Scientist: The target is the ribonuclease P protein component from a Rhodocyclaceae bacterium: MAENTRFRPGQRLHQASEFSAVFKNRRVLRSRLFDLHWRSSMPGQELQTSRLGLVIPKRLARRAVMRNLMKRIAREAFRHRLVMLPPMDLVLKLARKPALIPGEPGLVHPADKVFRQQLAEEIDALLLSLPGVAAHAVRADAPLKAD

The starting binder is an antibody Fv: VH: QVQLVQSGAEVKKPGASVKVSCKASGYTFYIFQMSWVRQAPGQGLEWMGVIGYGIDAKYAQKLQGRVTMTTDTSTSTAYMELRSLRSDDTAVYYCARGIEDRLDVWGQGTTVTVSS VL: DIQMTQSPSSLSASVGDRVTITCRASEDIIDFLSWYQQKPGKAPKLLIYAANYLETGVPSRFSGSGSGTDFTLTISSLQPEDFATYYCQQGSNGWTFGQGTKLEIK

Predicted structure:
């Protein structure tokens, strides 16, 4: 499982209907910059693994380098947490204009270390706040070989 | 490891104001929301409002105009100020961390007594 | 505001009993319903959220069910430490708590 944490095509939301299904569920974790929408498996449509969709509106992040940074950070965070996540569909949406925490040094820029760290920390905290993560993580980290 | 520690008990006269603090530790403060809930003696829980970094504070309709919630990210501290106090504002005031539509970690409570 | 009505206001039960507490919303709240336990002199503790998700560290004898307007908290085998007041809370539109249910153990 650790060697299979790659972000594969089957782990992405592709179609508009898949995004819409997540949004219609009305379940959302909100943070400073992002909204993380989520949906569990439906009866008769059991998911085998979690899937991630990304919405980074141009009106909030005009430069492609910024949008690509956010996508890269989100995919990396999702990939690292995949084994801890119960199967669900996720949409991470940039909901507010990128900003640093007031009083923090740095620039709102893709190359700025402080900015990148704040993005990564925020997205990771959202993923860890998803329902069932603690219970699922315990089972994923349990001594499977001893069972 | 996540903890919310509130300021101590307060005794106030009608018409005064009170400001209760809630210091957070064990998590990244600026990422999550903070709600305030109060409980009058022998009564149930009453939601007062919520504030989050980058999100405008929202207050219960009953308290609109009398309450202000703020945060200080540098000290990981949330504040709730209730003005024009009345005797029926006597209660234990709790801060609680909000995740989505639930309150998963609560402070120990701050007793505010309003008496003439 | 959405009103939340709990039943009963209080009840007594013996260790080992199966206990149910109900909560009714004045309008459809889908599954935006949480349950809290509060012991005398203590802050509330989250038990159940999203109607039926068990919070980390909460014993499995607690369970939640329901959707729409009618919700139930069940304790499958009552233990002495379950003496407390229980509150439901909706988070669909504005947040409101039920009036509470006091559980007394004989």
């Amino acid at each position: 499982m650790a060697e299979n944490t790659r972000f594969r095509p089957g782990q992405r939301l592709h179609q508009a209907s898949e995004f819409s299904a997540v949004f219609k569920n009305r379940r959302v974790l909100r943070s400073r910059l992002f909204d993380l929408h989520w949906r569990s498996s439906m009866p008769g449509q059991e998911l085998q693994t979690s899937r991630l969709g990304l919405v980074i509106p141009k009106r909030l992040a005009r430069r492609a380098v910024m949008r690509n940074l956010m996508k890269r950070i989100a995919r990396e965070a999702f990939r690292h947490r995949l084994v801890m996540l119960p199967p669900m569909d996720l949409v991470l949406k940039l909901a507010r204009k990128p900003a640093l925490i007031p009083g923090e040094p740095g620039l709102v820029h893709p190359a700025d270390k402080v900015f990148r760290q704040q993005l990564a920390e925020e997205i990771d905290a959202l993923l860890l706040s998803l329902p069932g993560v603690a219970a699922h993580a315990v089972r994923a980290d349990a001594p499977l070989k001893a069972d | 490891q996540v903890q919310l520690v509130q300021s101590g008990a307060e005794v106030k006269k009608p018409g005064a104001s009170v400001k209760v603090s809630c210091k957070a530790s064990g998590y990244t403060f600026y990422i999550f929301q903070m709600s305030w809930v109060r409980q009058a003696p022998g009564q149930g829980l009453e939601w007062m409002g919520v504030i989050g970094y980058g999100i405008d504070a929202k207050y219960a309709q009953k308290l609109q105009g009398r309450v202000t919630m703020t945060t200080d990210t540098s000290t990981s501290t949330a504040y709730m100020e209730l003005r024009s106090l009345r005797s029926d504002d006597t209660a234990v005031y709790y801060c609680a961390r909000g995740i989505e539509d639930r309150l998963d970690v609560w402070g120990q409570g701050t007793t505010v007594t309003v008496s003439s | 505001d959405i009103q939340m009505t709990q039943s009963p206001s209080s009840l007594s039960a013996s260790v080992g009993d199966r206990v149910t507490i109900t909560c009714r919303a004045s309008e459809d709240i889908i599954d935006f319903l949480s349950w809290y336990q509060q012991k005398p002199g203590k802050a509330p503790k989250l038990l159940i959220y999203a109607a039926n998700y068990l919070e980390t560290g909460v014993p499995s004898r607690f369970s939640g069910s329901g959707s729409g307007t009618d919700f139930t908290l069940t304790i499958s085998s009552l233990q002495p430490e379950d003496f407390a007041t229980y509150y439901c809370q909706q988070g669909s539109n504005g947040w409101t708590f039920g009036q509470g249910t006091k559980l007394e153990i004989k």

Where do they meet?

Colleague: Numbering runs sequentially along each chain; H: and L: mark heavy and light chain residues, and target residues have no prefix. CDR-H3 and CDR-L1 surround R27 with acidic side chains. CDR-H1 and CDR-H2 cover R32, I101 and the helix bearing E121, while light chain tyrosines rest against P131. All structures and binding changes here come from computation, not measurement.

Scientist: What does the first step, L:Y49→E/L:Y53→H, do?

Colleague: Computed binding goes down sharply. Framework residue L:Y49 and CDR-L2's L:Y53 both lie against P131, and L:Y53 hydrogen-bonds to S40. The variant cannot be placed reliably. Proline often favors aromatic neighbors, so lost packing is plausible, but neither substitution is isolated.

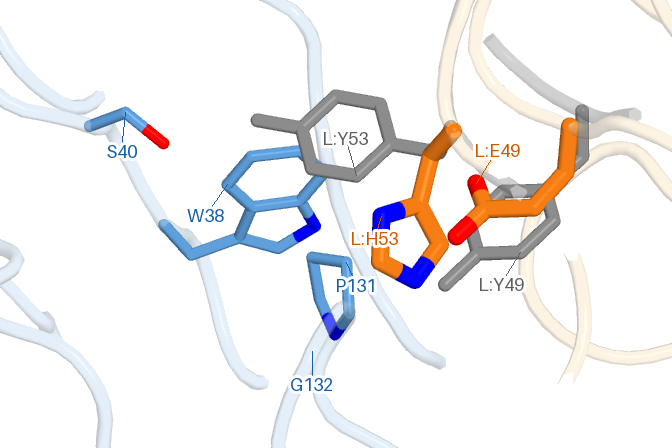
L:Y49→E/L:Y53→H overlaid on the earlier pose near W38, S40 and P131, with old side chains gray, new ones orange and target residues blue. Here and below, any dashes link polar atoms that lie close in one sampled model; some don't hold up in repeat predictions, and the text doesn't count them.

Scientist: And H:T28→N/H:Y30→S?

Colleague: That is expected to be a much weaker binder than the start. In CDR-H1, H:T28 hydrogen-bonds to E121, and H:Y30 leans on R32 and I101. Serine probably cannot fill the ring's space, though there is no dependable pose to confirm it.

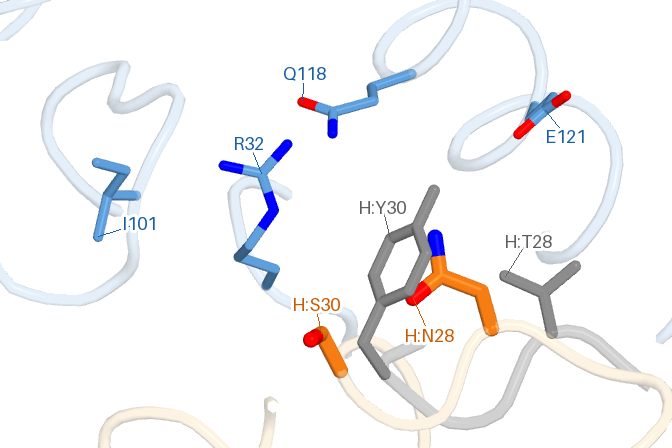
H:T28→N/H:Y30→S beside R32, I101 and E121.

Scientist: What about H:Y30→E alone?

Colleague: It underperforms badly in silico, with no clear docking. Glutamate could in principle pair with R32, but the tyrosine's broad surface against R32 and I101 seems to matter more.

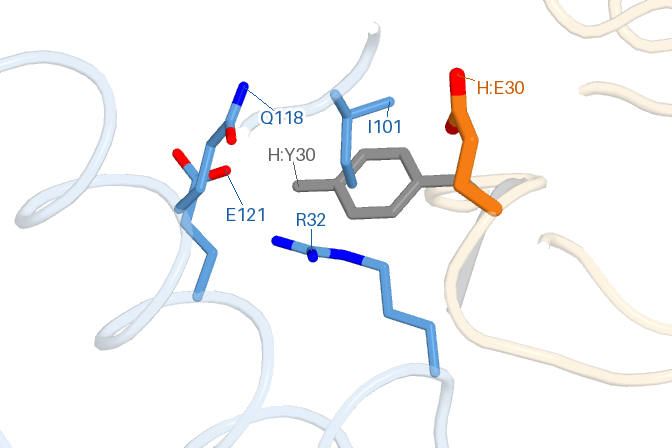
H:Y30→E with R32, I101, Q118 and E121.

Scientist: How does H:Y30→R/L:Y49→K fare?

Colleague: Computed binding falls steeply. Flexible positive side chains replace the rings against I101 and P131. Repulsion from R32 may contribute, but the pose is uncertain and the two effects are inseparable.

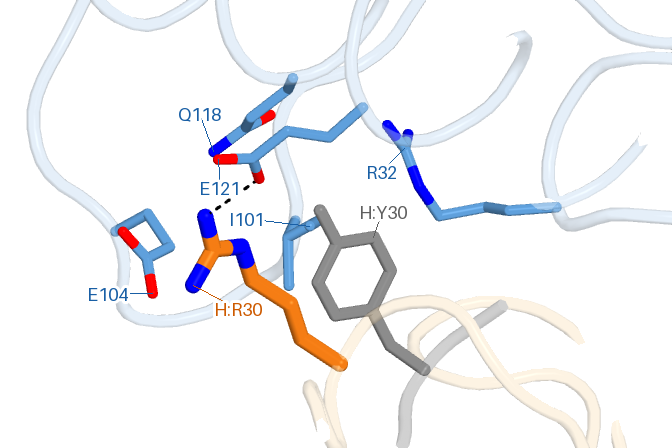
H:Y30→R near R32, I101, E104 and E121.

Scientist: And H:T28→R/H:E100→I?

Colleague: A far weaker binder is expected, with no reliable placement. Besides altering E121's partner, this removes a central CDR-H3 side chain. H:E100 forms a salt bridge with R27, hydrogen-bonds to W38 and the V28 backbone, and touches L29. Isoleucine's side chain cannot make those polar bonds, which may explain the loss.

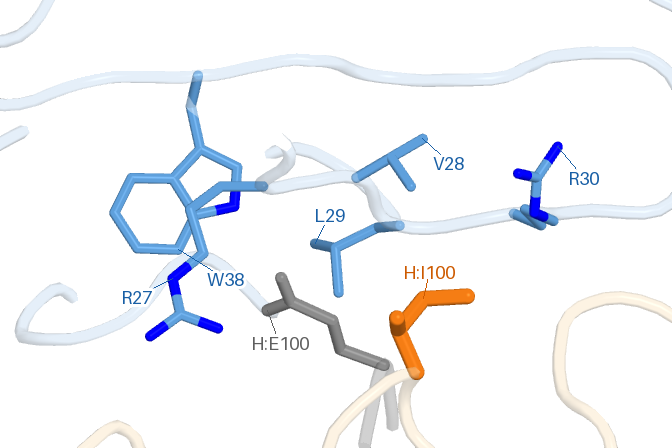
H:E100→I among R27, V28, L29 and W38.

Scientist: What happens with L:D31→E?

Colleague: Computed binding drops a long way. In CDR-L1, L:D31 holds R27 through a salt bridge and a backbone hydrogen bond. The variant's geometry is unresolved, but since the charge is unchanged, the extra length is the likely problem.

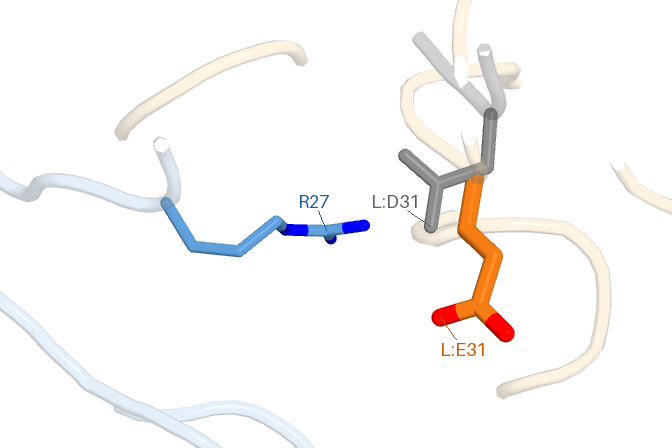
L:D31→E next to R27.

Scientist: And L:Y49→H?

Colleague: In silico it greatly underperforms the start, and its pose is unclear. Histidine keeps a ring, but a smaller, more polar one that presumably suits P131 less well.

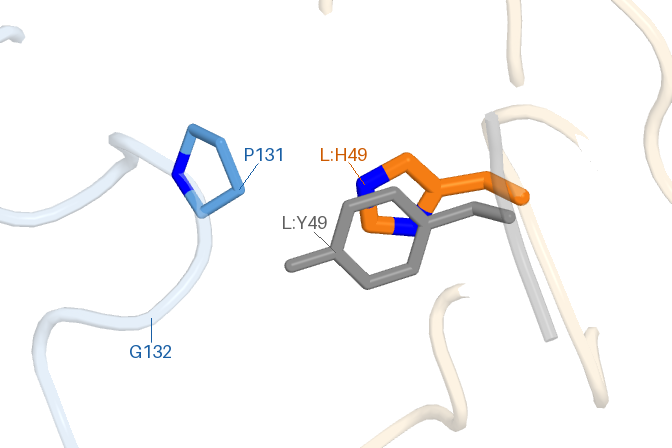
L:Y49→H beside P131 and G132.

Scientist: What about L:Y49→N?

Colleague: This too is expected to bind far more weakly, without a settled pose. A short amide offers P131 little nonpolar surface, suggesting that this position needs hydrophobic contact.

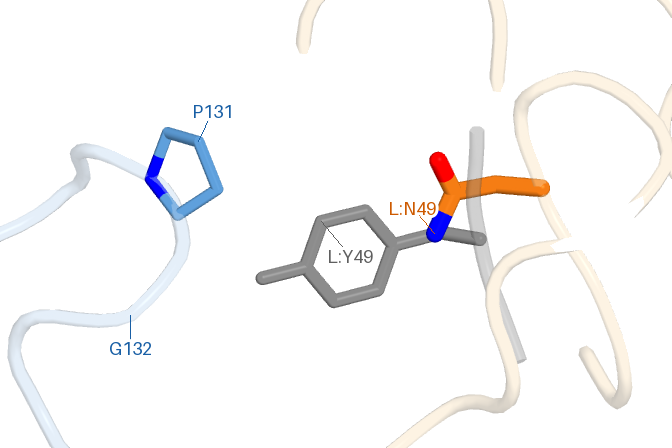
L:Y49→N beside P131 and G132.

Scientist: How about H:Y30→H?

Colleague: Computed binding goes down heavily. No trustworthy complex emerges, but a smaller ring apparently cannot stand in for tyrosine against R32 and I101.

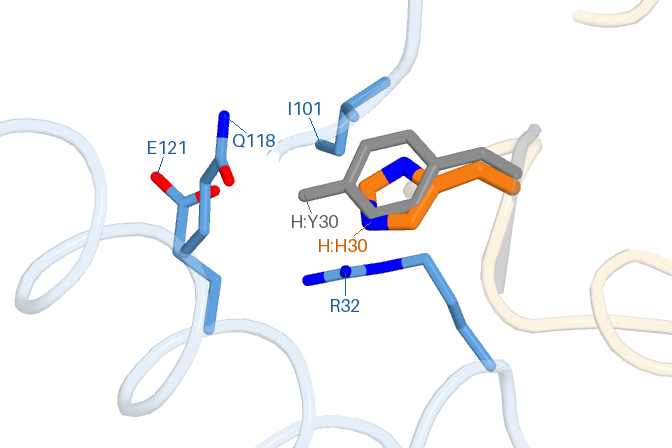
H:Y30→H near R32, I101 and E121.

Scientist: What does L:E55→Q do?

Colleague: It outperforms the start in silico and becomes the current lead. This CDR-L2 position makes no lasting target contact before or after losing its charge. Elsewhere, H:I99 now rests on S129. The effect may be indirect; local contacts don't explain it.

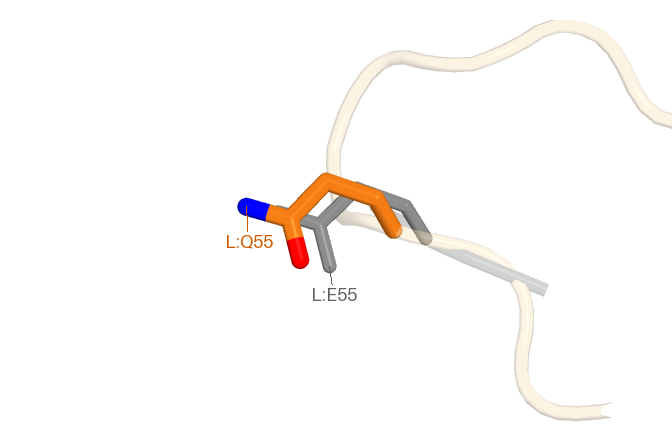
L:E55→Q, with no target residue close enough to draw.

Scientist: And adding H:I31→N?

Colleague: Computed binding goes down relative to the current lead. This CDR-H1 isoleucine spans E121, E122 and A125, whereas asparagine touches only E122. H:T28 also loses E121, and H:Y30 trades I101 for P102 and a hydrogen bond to Q118. A hydrophobic side chain probably helps seat the loop on the helix.

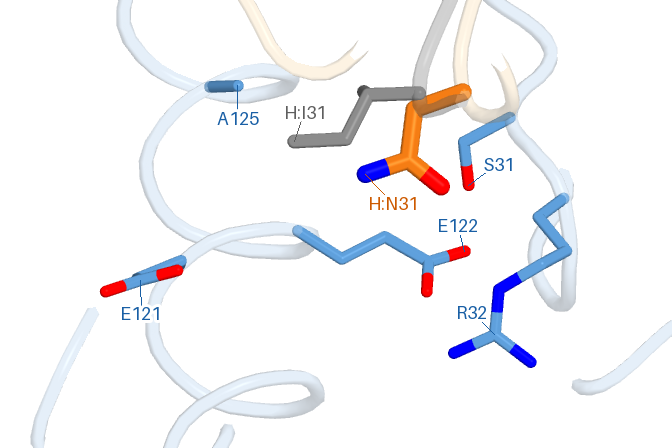
H:I31→N with E121, E122 and A125.

Scientist: What about H:I55→F/H:E100→D?

Colleague: It is expected to be a much weaker binder, and cannot be docked with confidence. CDR-H2's H:I55 lies against R96 in the current lead. Phenylalanine may crowd that spot, or aspartate may be too short to reach R27, V28 and W38 together.

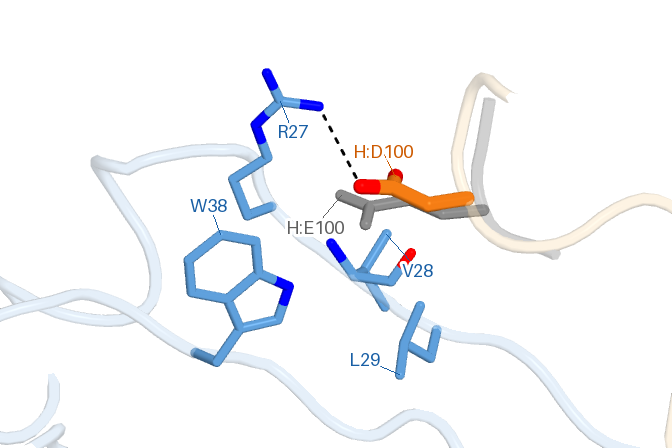
H:E100→D among R27, V28, L29 and W38.

Scientist: And H:T28→V/H:Y53→P?

Colleague: The pair underperforms in silico. Valine lacks threonine's hydroxyl and loses E121. In CDR-H2, proline keeps the tyrosine's contact with R32 but not I101. H:I31 also comes off E121, and H:F32 off A125, suggesting a looser hold on the helix.

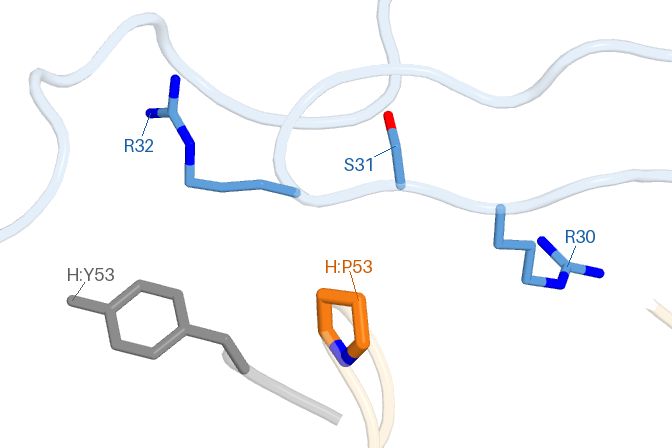
H:Y53→P near R30, S31 and R32, with the old binder overlaid on the new pose.

Scientist: How does H:T28→R/H:I55→R fare?

Colleague: Computed binding goes up, and both join L:E55→Q in the current lead. H:R28 replaces the hydrogen bond to E121 with a salt bridge. H:R55 gives up packing against R96, pairs with D35 and hydrogen-bonds to the S31 backbone. Together these seem to outweigh its proximity to positive R30 and H:I31's lost contact with E121. That also points toward H:E100→I as the trouble when H:T28→R appears earlier.

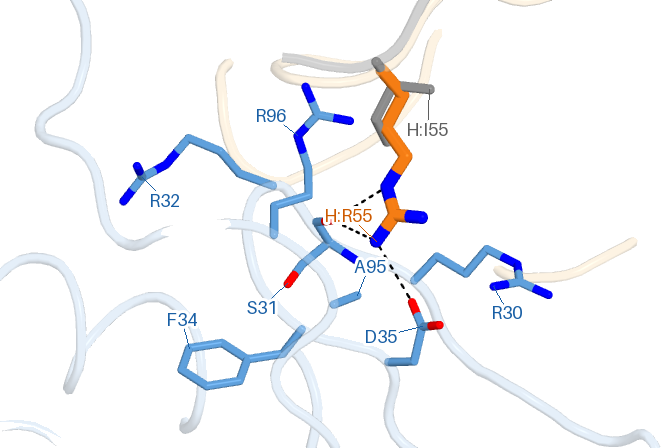
H:I55→R among R30, S31, D35 and R96.

Scientist: What about L:A50→P/L:Y53→F?

Colleague: A weaker binder than the current lead is expected. In CDR-L2, L:A50 only grazes R27, while proline meets P131. Phenylalanine touches P131 and G132 but has no hydroxyl for S40. The pose shifts, and H:E100 loses R27 and its V28 hydrogen bond, bonding to the R30 backbone instead. Extra local packing apparently fails to repay those losses.

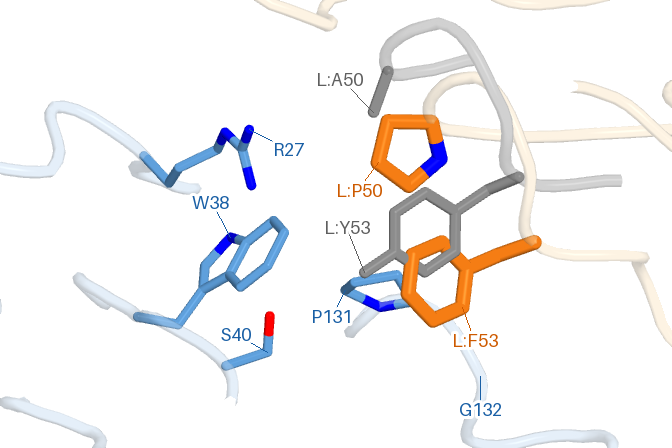
L:A50→P/L:Y53→F with R27, S40, P131 and G132.

Scientist: And H:Y30→E on this background?

Colleague: Computed binding goes down. Here the tyrosine touches I101 and hydrogen-bonds to E121. Glutamate keeps only I101, and H:I31 loses A125. Again the ring seems hard to replace, and a negative charge near E121 may add to the cost.

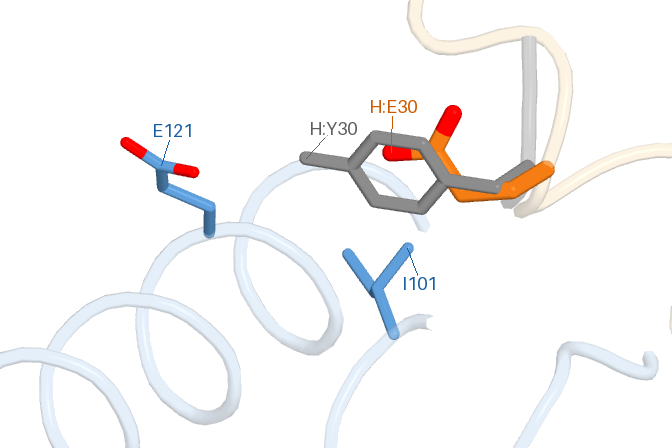
H:Y30→E beside I101 and E121.

Scientist: What does H:Y53→Q/L:Y49→I do?

Colleague: It outperforms the current lead in silico, so both are kept. H:Q53 exchanges packing on R32, I101 and P102 for contact with S31, a hydrogen bond to the R30 backbone and a backbone hydrogen bond with R96. Meanwhile H:G54 loses its bond to R96, and H:R55 its bridge to D35. L:I49 still covers P131, consistent with hydrophobicity mattering more than a ring there. Neither substitution can take sole credit.

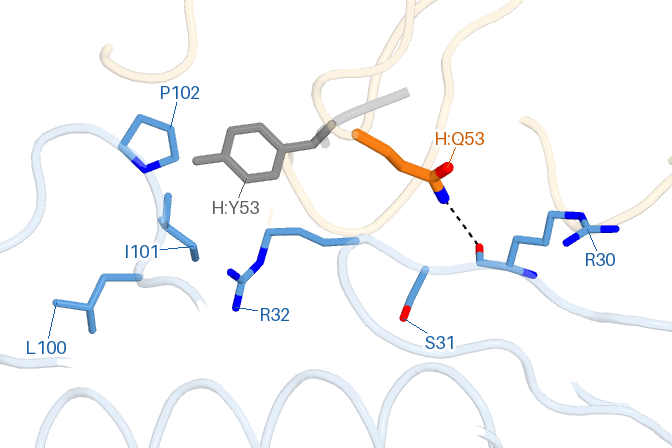
H:Y53→Q near R30, S31, R32, I101 and P102.

Scientist: Which design comes out best overall?

Colleague: The one carrying H:T28→R/H:Y53→Q/H:I55→R/L:Y49→I/L:E55→Q, expected to be a far stronger binder than the start: VH: QVQLVQSGAEVKKPGASVKVSCKASGYRFYIFQMSWVRQAPGQGLEWMGVIGQGRDAKYAQKLQGRVTMTTDTSTSTAYMELRSLRSDDTAVYYCARGIEDRLDVWGQGTTVTVSS VL: DIQMTQSPSSLSASVGDRVTITCRASEDIIDFLSWYQQKPGKAPKLLIIAANYLQTGVPSRFSGSGSGTDFTLTISSLQPEDFATYYCQQGSNGWTFGQGTKLEIK

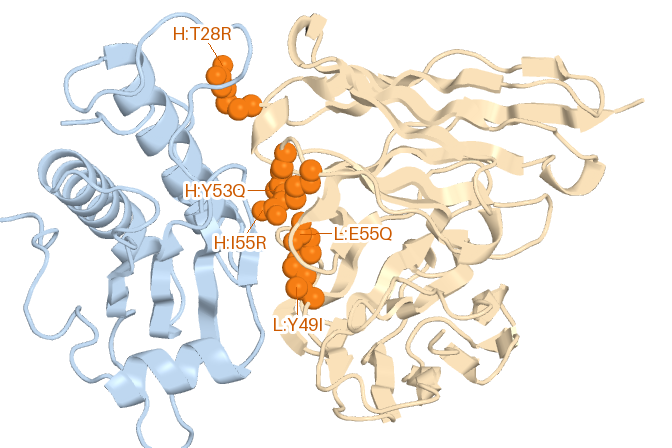
The whole final complex, with the target pale blue, the binder pale orange and side chains that differ from the start as orange spheres.

Scientist: So what does this target want from a binder?

Colleague: The predictions favor an acidic cluster around R27, made of H:E100, H:D101 and L:D31. They favor tyrosine at H:30 against R32 and I101, isoleucine at H:31 on the helix, a hydrophobic L:49 on P131, and tyrosine at L:53 reaching S40. Arginine at H:28, which ends up pairing with E104 and E121, is favored together with arginine at H:55, though the latter finishes near positive R96. Glutamine suits L:55 and, alongside L:I49, H:53.

They argue against small polar or charged replacements at H:30 and L:49, asparagine at H:31, and changing the length of the acids around R27, where the right charge alone appears insufficient.